An antibody Fv against a helix-turn-helix protein

Our target was a helix-turn-helix domain-containing protein from Oscillospiraceae, or possibly one domain of it. The site spanned several helices and their adjoining loops, where arginines, lysines and acidic residues lay among hydrophobic side chains. Every structure and binding effect described here was predicted by computation, and none was measured.

The target sequence: MKFYEINGKRNLCGDRIREARQKRRLSQSDLCKLLQLRGIMVERDVISRMESGSRIVTDFEAVAIAEVLEVPVLWLLGKE

The starting antibody: VH: EVQLLESGGGLVQPGGSLRLSCAASGFTFSNYYMTWVRQAPGKGLEWVSSITMGGFSTYYADSVKGRFTISRDNSKNTLYLQMNSLRAEDTAVYYCAKEKGYYPSSNVKALWGRGTLVTVSS VL: DIQMTQSPSSLSASVGDRVTITCRASQSVFHLLNWYQQKPGKAPKLLIYAADRLESGVPSRFSGSGSGTDFTLTISSLQPEDFATYYCQQRVFPLLTFGQGTKLEIK

Folding the sequences together gives this model.
Amino acid sequence: MKFYEINGKRNLCGDRIREARQKRRLSQSDLCKLLQLRGIMVERDVISRMESGSRIVTDFEAVAIAEVLEVPVLWLLGKE
Amino acid sequence: EVQLLESGGGLVQPGGSLRLSCAASGFTFSNYYMTWVRQAPGKGLEWVSSITMGGFSTYYADSVKGRFTISRDNSKNTLYLQMNSLRAEDTAVYYCAKEKGYYPSSNVKALWGRGTLVTVSS
Amino acid sequence: DIQMTQSPSSLSASVGDRVTITCRASQSVFHLLNWYQQKPGKAPKLLIYAADRLESGVPSRFSGSGSGTDFTLTISSLQPEDFATYYCQQRVFPLLTFGQGTKLEIK
């Protein structure tokens, strides 16, 4: 499977995931645990790669992340 | 002025139905998760239900699951709680609550309405 | 479900006293904990969010501490307007459960 990059990134939301997570004083491991409670079975290194922009964030993952971090989805995607 | 105003409370018999509304103003309603919290007379606060910003997901306390339905209409800035199969133990003041935003651009305080009384008795 | 237990259930204190109320979660809630104040006949008011951050407009005599399972609300010098019931609430979305409350009364 080929993955496309836009401006050197494989997702739109990595920087905002990190920003929102840090504002809530959550470690990457904490965010991982919160996502696992919702059935999204990712490990901490996946969170790290999402935040760096080196891993695709699916629409299901983006919605769950926005819900867990209690931010608007459009804001997470950089569109607000 | 930032406001939440609940309405639709009243006296209803056991087994009856009631629909609560919460009118929001003074903030961007669609940017906030919304919550119903109730308080029986002389008792503590009990979380009832929450709904996500777009209304995609809804969540319920076990005590109301299957009987209550939370919804929202973002075009009308209104939150709803449909209450069916009401029981005496559902008697409470019902509060509509806007959650504090946690993203960096949010300055809006958490806000609670004044509540609406629901009384379930024969 | 995450159970939230407050201690004490009620507390008598005098103006000027330092007051401490505790809240314990049955499992880790990280820093996702709020403290509310409620006066009779009024809606609850948020005091502290994210365990230790003061909400805008709340007097600095209120402070919060803790993480994980054990949390504390402190009022450094009690004022007459602080006699109220206090609730903790865990914020591990979506199940937003409250503690049973602590009533703070005039001694």
């Amino acid at each position: 499977m080929k993955f496309y990059e836009i401006n050197g990134k494989r997702n739109l939301c990595g920087d905002r995931i990190r920003e929102a997570r840090q504002k809530r004083r959550l470690s990457q491991s904490d965010l991982c645990k919160l996502l696992q409670l919702r059935g999204i079975m990712v490990e901490r290194d996946v969170i790290s790669r999402m935040e760096s922009g080196s891993r695709i964030v699916t629409d299901f993952e983006a919605v769950a992340i926005a819900e867990v971090l209690e931010v608007p989805v459009l804001w997470l995607l950089g569109k607000e | 002025e930032v406001q939440l105003l609940e309405s639709g409370g009243g006296l209803v018999q056991p087994g009856g139905s009631l629909r609560l509304s919460c009118a929001a103003s003074g903030f961007t309603f669609s940017n906030y998760y919304m919550t119903w919290v109730r308080q029986a007379p002389g008792k503590g606060l009990e979380w009832v239900s929450s709904i996500t910003m777009g209304g995609f997901s809804t969540y319920y306390a076990d005590s109301v699951k299957g009987r209550f339905t939370i919804s929202r209409d973002n075009s009308k800035n209104t939150l709803y709680l449909q209450m069916n199969s009401l029981r005496a133990e559902d008697t409470a003041v019902y509060y509509c609550a806007k959650e504090k935003g946690y993203y960096p651009s949010s300055n809006v305080k958490a806000l609670w309405g004044r509540g609406t009384l629901v009384t379930v008795s024969s | 479900d995450i159970q939230m237990t407050q201690s004490p259930s009620s507390l008598s204190a005098s103006v000027g006293d330092r007051v401490t109320i505790t809240c314990r979660a049955s499992q880790s809630v990280f820093h996702l904990l709020n403290w509310y104040q409620q006066k009779p006949g009024k809606a609850p008011k948020l005091l502290i969010y994210a365990a230790d951050r003061l909400e805008s407009g709340v007097p600095s005599r209120f402070s919060g501490s803790g993480s994980g399972t054990d949390f504390t609300l402190t009022i450094s010098s009690l004022q007459p307007e602080d006699f109220a019931t206090y609730y903790c609430q865990q914020r591990v979305f979506p199940l937003l459960t409250f503690g049973q409350g602590t009533k703070l009364e005039i001694k």

I will mark heavy-chain residues H: and light-chain residues L:, leaving target residues without a prefix. Numbering is sequential along each chain and follows no antibody scheme.

At the outset, the heavy chain lay against E67, E70, P72 and W75, while the light chain covered R24, R25 and L34. A script chose the replacements, making them each time on the best design so far, which I will call the reference.

1. The H:S106→K design, altered in CDR-H3, was predicted to perform about on par with the starting antibody. The serine had only grazed K23, and the lysine found no lasting partner, so the added positive charge apparently had little to act on. We kept the serine.

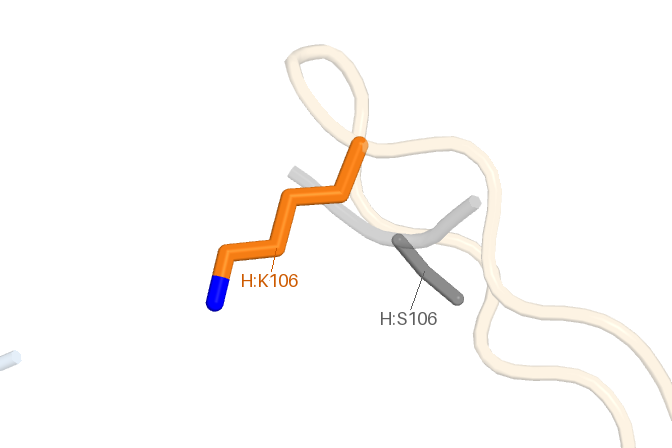
H:S106→K, with the old side chain gray and the new one orange; target residues, blue in the close-ups, were too distant to be drawn here. In every panel, a dashed line is a polar contact in that particular model; the text counts only contacts that most of the models share.

2. With H:N31→Y in CDR-H1 and L:F93→L in CDR-L3, the modelled hold on the target stayed about the same. The tyrosine settled against P72, which the asparagine had only brushed, while the leucine gave up the phenylalanine's packing on E67 and E70. Elsewhere, H:M53 reached E70 and H:Y33 lost its hydrogen bond to the A66 backbone. Gains and losses may have cancelled, and neither replacement was kept.

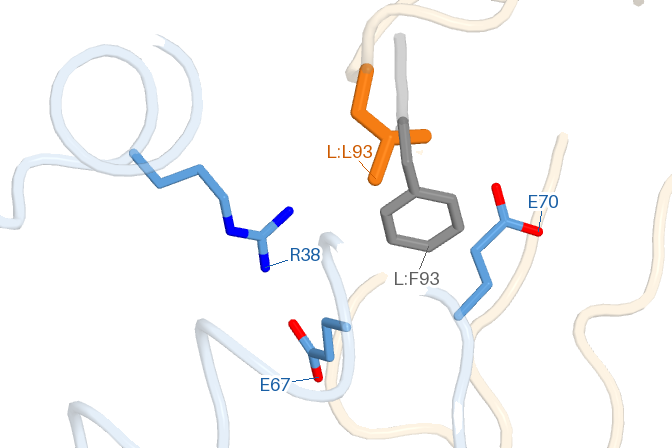
L:F93→L beside target residues R38, E67 and E70.

3. The L:F30→L design, altered in CDR-L1, was predicted to engage the target more strongly than the reference. The phenylalanine had touched L26, D30, K33 and L34, whereas the leucine retained only D30 and L34. Its neighbours gained, however: L:H31 met L26 and hydrogen-bonded to the R24 backbone, and the backbone of L:A50 bonded to R25. A smaller side chain perhaps let the light chain settle better against this stretch. This design became the reference.

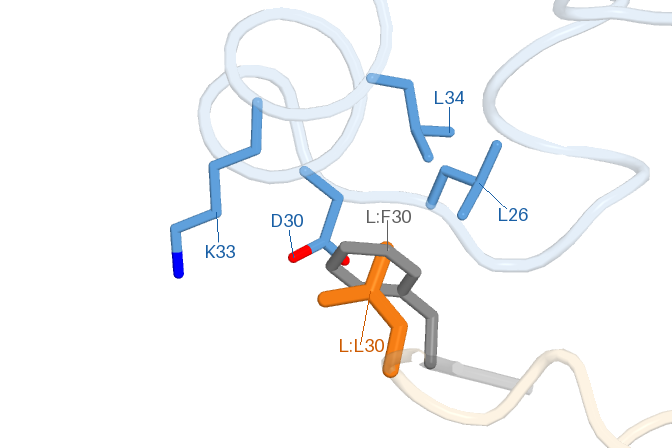
L:F30→L among target residues L26, D30, K33 and L34.

4. When H:S57→Y was made in CDR-H2, the antibody was expected to bind worse. The serine had hydrogen-bonded to E67. The tyrosine instead rested against V63 and E67, and H:Y33 lost contact with E70. A short hydroxyl side chain can be a good partner for a carboxylate, and the ring's packing apparently did not repay its loss. The serine stayed.

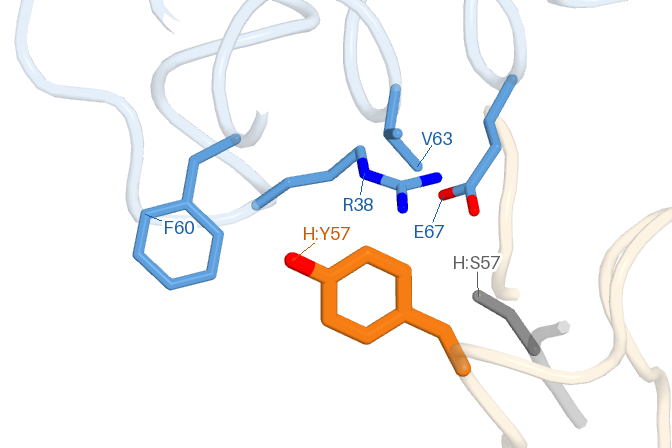
H:S57→Y with target residues R38, F60, V63 and E67.

5. The model suggested that L:V92→Y, in CDR-L3, left affinity higher than before. Valine had scarcely reached L34 and L37, but tyrosine lay against both, and there was also a backbone hydrogen bond with R38. L:F93 picked up L37, although H:Y59 lost its bond to R38 and L:L30 its contact with L34. Covering these helical leucines with a broad ring plausibly outweighed the losses. The tyrosine was carried forward.

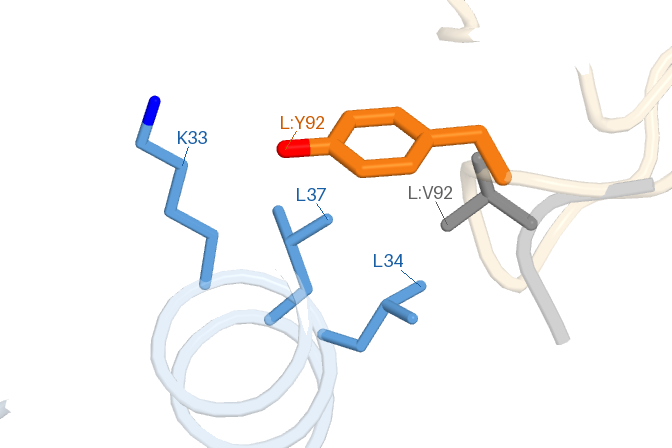
L:V92→Y next to target residues K33, L34 and L37.

6. For H:S105→A, in CDR-H3, the computed consequence for complex formation was little or no difference. Neither residue made persistent contact with the target, so removing the hydroxyl presumably cost the interface nothing. The reference was unchanged.

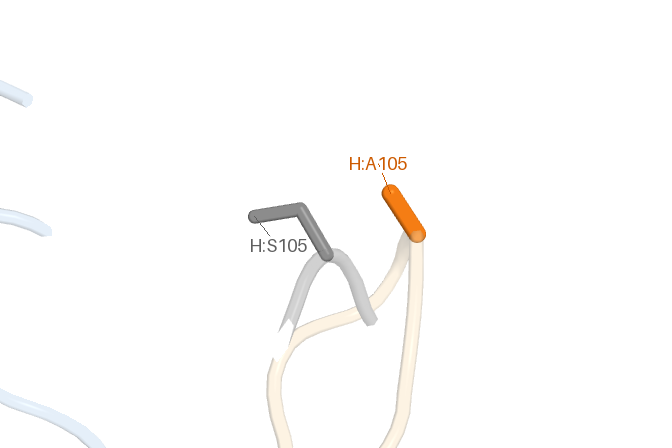
H:S105→A, with the old binder laid onto the new pose and no target residue near enough to be drawn.

7. The H:P104→L design, also altered in CDR-H3, performed about as well as the reference in the prediction. Proline had rested on W75, and leucine kept that contact while extending to E19 and K23. The wider reach brought no clear benefit, perhaps because flexible, charged residues offer a leucine little to bury. We retained the proline.

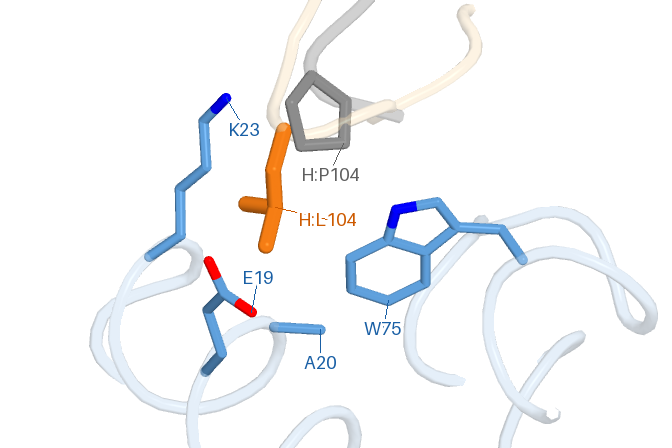
H:P104→L with target residues E19, A20, K23 and W75.

8. The design combining H:Y33→H, H:F56→I and H:Y103→F, one in each heavy-chain CDR, engaged the target more strongly in the model than the reference did. In the reference, H:Y33 had simply leaned on E67. Histidine, with its smaller, polar ring, touched both E67 and E70 and hydrogen-bonded to the E67 backbone. H:I56 remained at the fringe, and H:F103 covered P72 and W75 as the tyrosine had. The histidine showed the clearest change in contacts, but this design could not assign the credit. All three went into the new reference.

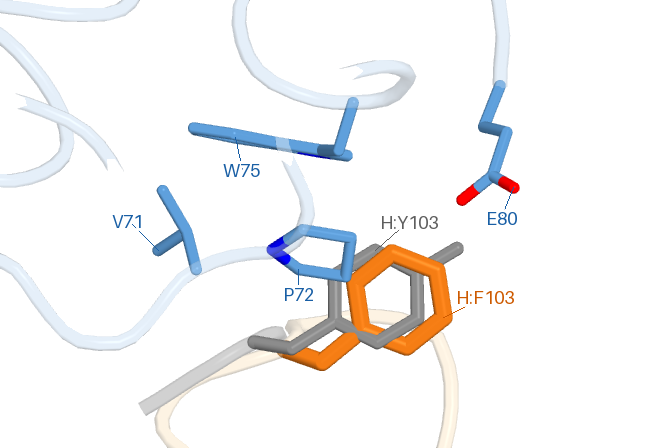
H:Y103→F beside target residues V71, P72, W75 and E80.

9. With H:Y102→L and H:F103→G in CDR-H3, and L:F93→L in CDR-L3, the antibody was predicted to bind far worse. H:L102 kept the contact with R24 and the backbone-to-backbone hydrogen bond with E70, but lost the tyrosine's packing against E70. Glycine, having no side chain, gave up P72 and W75, while L:L93 still met L37. Nearby, H:H33 came away from E70 and H:T52 lost its bond to E67. Stripping the aromatic rings from CDR-H3 was a likely cause, and glycine may also have loosened the loop, though no replacement was tested alone. None was kept.

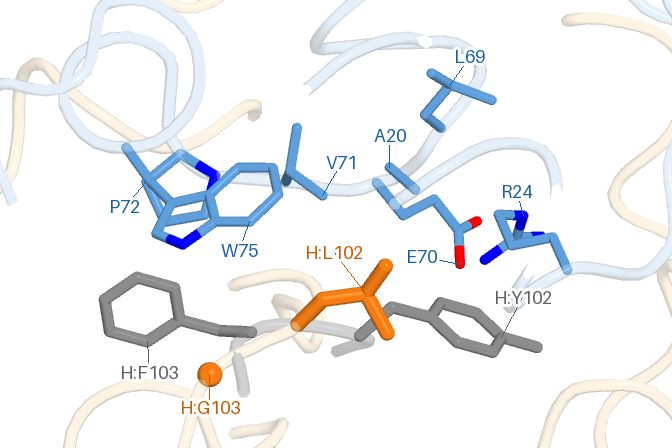
H:Y102→L and H:F103→G with target residues including R24, E70, P72 and W75.

10. The model suggested that H:T52→R, in CDR-H2, left affinity about where it was. Threonine had touched E67 and hydrogen-bonded to it, and arginine exchanged that bond for a salt bridge. H:M53 traded V71 for E67, and the H:G54 backbone bonded to E67 too. The cost of desolvating and ordering a long, charged side chain may have offset these gains. The threonine remained.

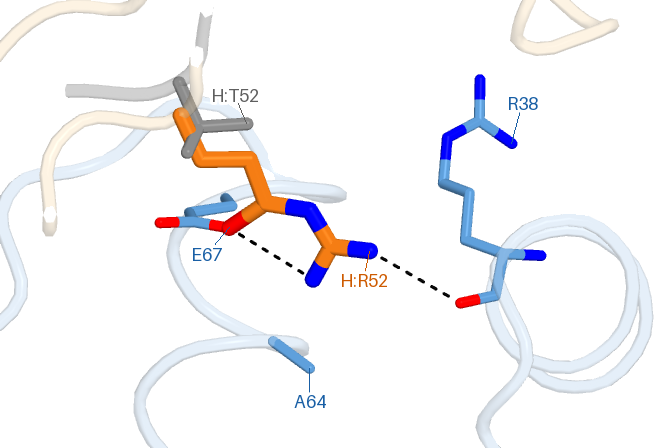
H:T52→R near target residues R38, A64 and E67.

11. H:H33→M, in CDR-H1, made no appreciable difference to predicted complex formation. The histidine's bond to the E67 backbone and its packing against E67 and E70 disappeared, and methionine formed nothing stable in their place. The contacts did not explain this tolerance, which cautioned against crediting the histidine alone for design 8. The reference kept its histidine.

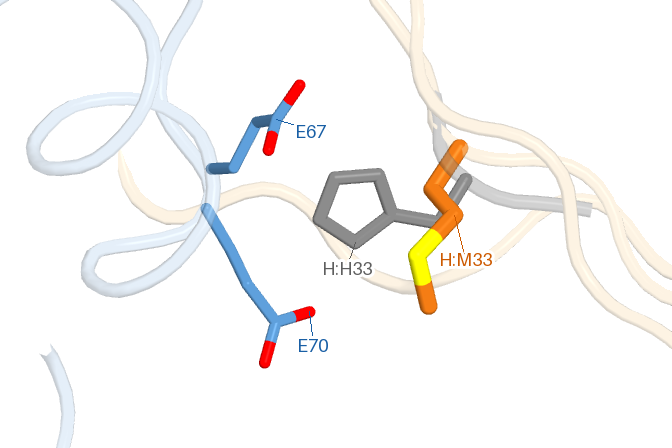
H:H33→M with target residues E67 and E70.

12. The design with H:I56→F in CDR-H2 and L:F93→Y in CDR-L3 was predicted to perform better than the reference. The first replacement restored the original phenylalanine, which now sat against V63, where isoleucine had only skimmed V63 and E67. The second preserved the contact with L37 and added a hydroxyl with no evident target partner. Better coverage of V63 was a plausible reason, but either replacement could have contributed. Both were carried forward.

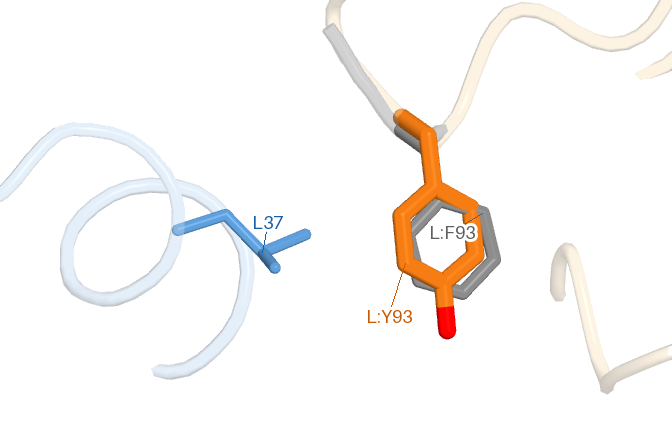
L:F93→Y beside target residue L37.

13. With H:Y102→Q in CDR-H3 and L:R91→H in CDR-L3, the modelled hold on the target loosened. Glutamine preserved the tyrosine's contacts with R24 and E70, and even added a hydrogen bond to E70 and a backbone bond with K23. L:H91, like the arginine, hardly reached E70. However, H:H33 lost E70, H:M53 lost P72, and H:S57 lost its bond to E67. Removing the ring, or the positive charge near an acidic patch, may have unsettled the surrounding interface. The reference stood.

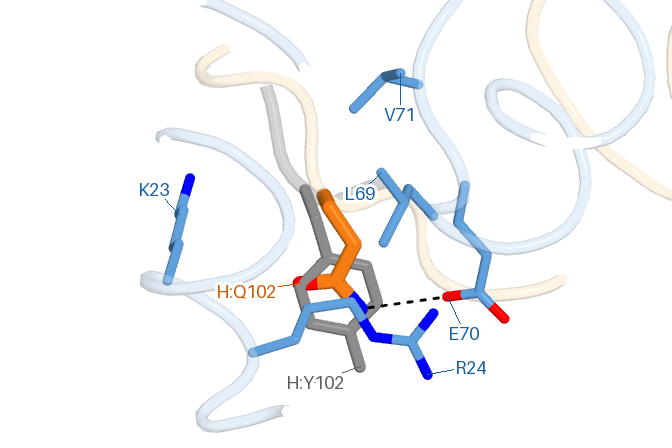
H:Y102→Q among target residues K23, R24, L69, E70 and V71.

14. The design pairing H:Y102→L in CDR-H3 with L:P94→L in CDR-L3 was predicted to engage the target far less strongly than the reference. H:L102 still touched R24 and gained a backbone bond with K23, but lost both the packing and the backbone bond with E70. L:L94 met R38 as the proline had, though it would restrain its loop less. The result again suggested a role for the tyrosine, without separating it from the accompanying change. Neither replacement was kept.

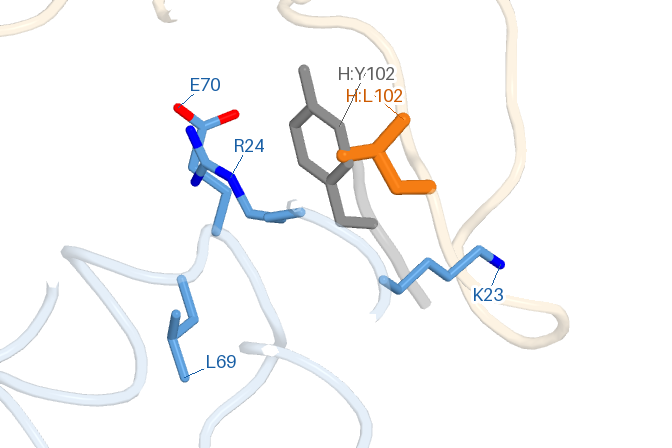
H:Y102→L with target residues K23, R24, L69 and E70.

15. When L:H31→Q and L:L32→W were made in CDR-L1, the antibody was expected to bind far worse. Glutamine kept the histidine's contacts with R24 and R25 and added a bond to the R25 backbone. Tryptophan reached beyond L34 to R24 and L26. Elsewhere, L:Y92 gained K33 and H:M53 lost P72. These mostly richer contacts did not explain so large a drop, although the bulky indole may have been hard to accommodate. Both replacements were discarded.

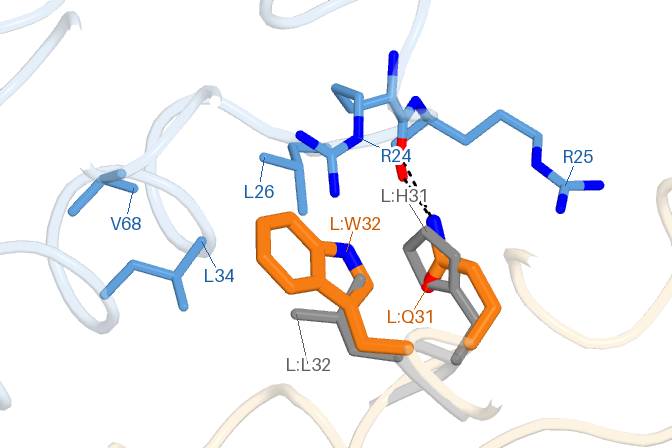
L:H31→Q and L:L32→W with target residues R24, R25, L26, L34 and V68.

The best antibody overall was therefore design 12, which was predicted to bind far better than the start, with a confidently modelled interface. It carried H:Y33→H, H:Y103→F, L:F30→L, L:V92→Y and L:F93→Y.

Its sequence: VH: EVQLLESGGGLVQPGGSLRLSCAASGFTFSNYHMTWVRQAPGKGLEWVSSITMGGFSTYYADSVKGRFTISRDNSKNTLYLQMNSLRAEDTAVYYCAKEKGYFPSSNVKALWGRGTLVTVSS VL: DIQMTQSPSSLSASVGDRVTITCRASQSVLHLLNWYQQKPGKAPKLLIYAADRLESGVPSRFSGSGSGTDFTLTISSLQPEDFATYYCQQRYYPLLTFGQGTKLEIK

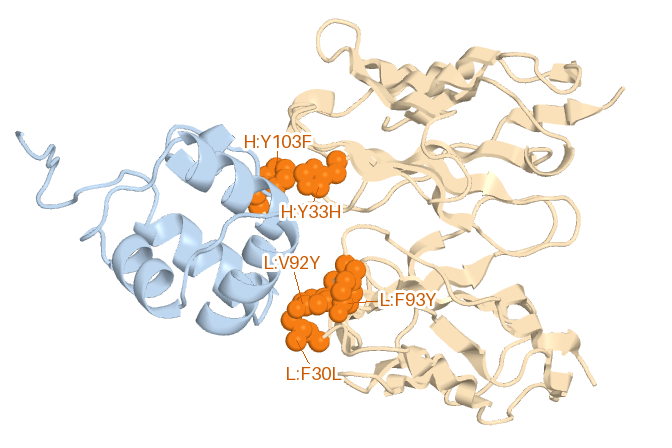
The whole final complex, with the target pale blue, the binder pale orange and the side chains that differ from the start as orange spheres.

So what did this target want from a binder? On the light chain, the predictions favored a broad ring over L34 and L37, supplied by L:Y92, and leucine over phenylalanine at L:30. These were the gains traced to single replacements. L:L32 and L:Y93 completed the cover of the target's leucines, while L:H31, the L:A50 backbone and a salt bridge from L:D52 held the stretch at R24 and R25.

On the heavy chain, the favored designs had aromatic side chains at H:102, against R24 and E70, and at H:103, against V71, P72 and W75. The best also placed H:F56 on V63. The evidence for each of these came from combined replacements. Around E67, the predictions favored a small hydrogen-bonding residue at H:57, while tolerating arginine at H:52 and methionine at H:33.

The predictions argued against a bulky ring at H:57, against the combinations that removed the aromatics at H:102 and H:103, and against glutamine and tryptophan together at L:31 and L:32. The replacements tried from H:104 to H:106 gained nothing. Above all, they favored a side chain suited to its patch of the target, since extra contacts alone did not reliably improve predicted binding.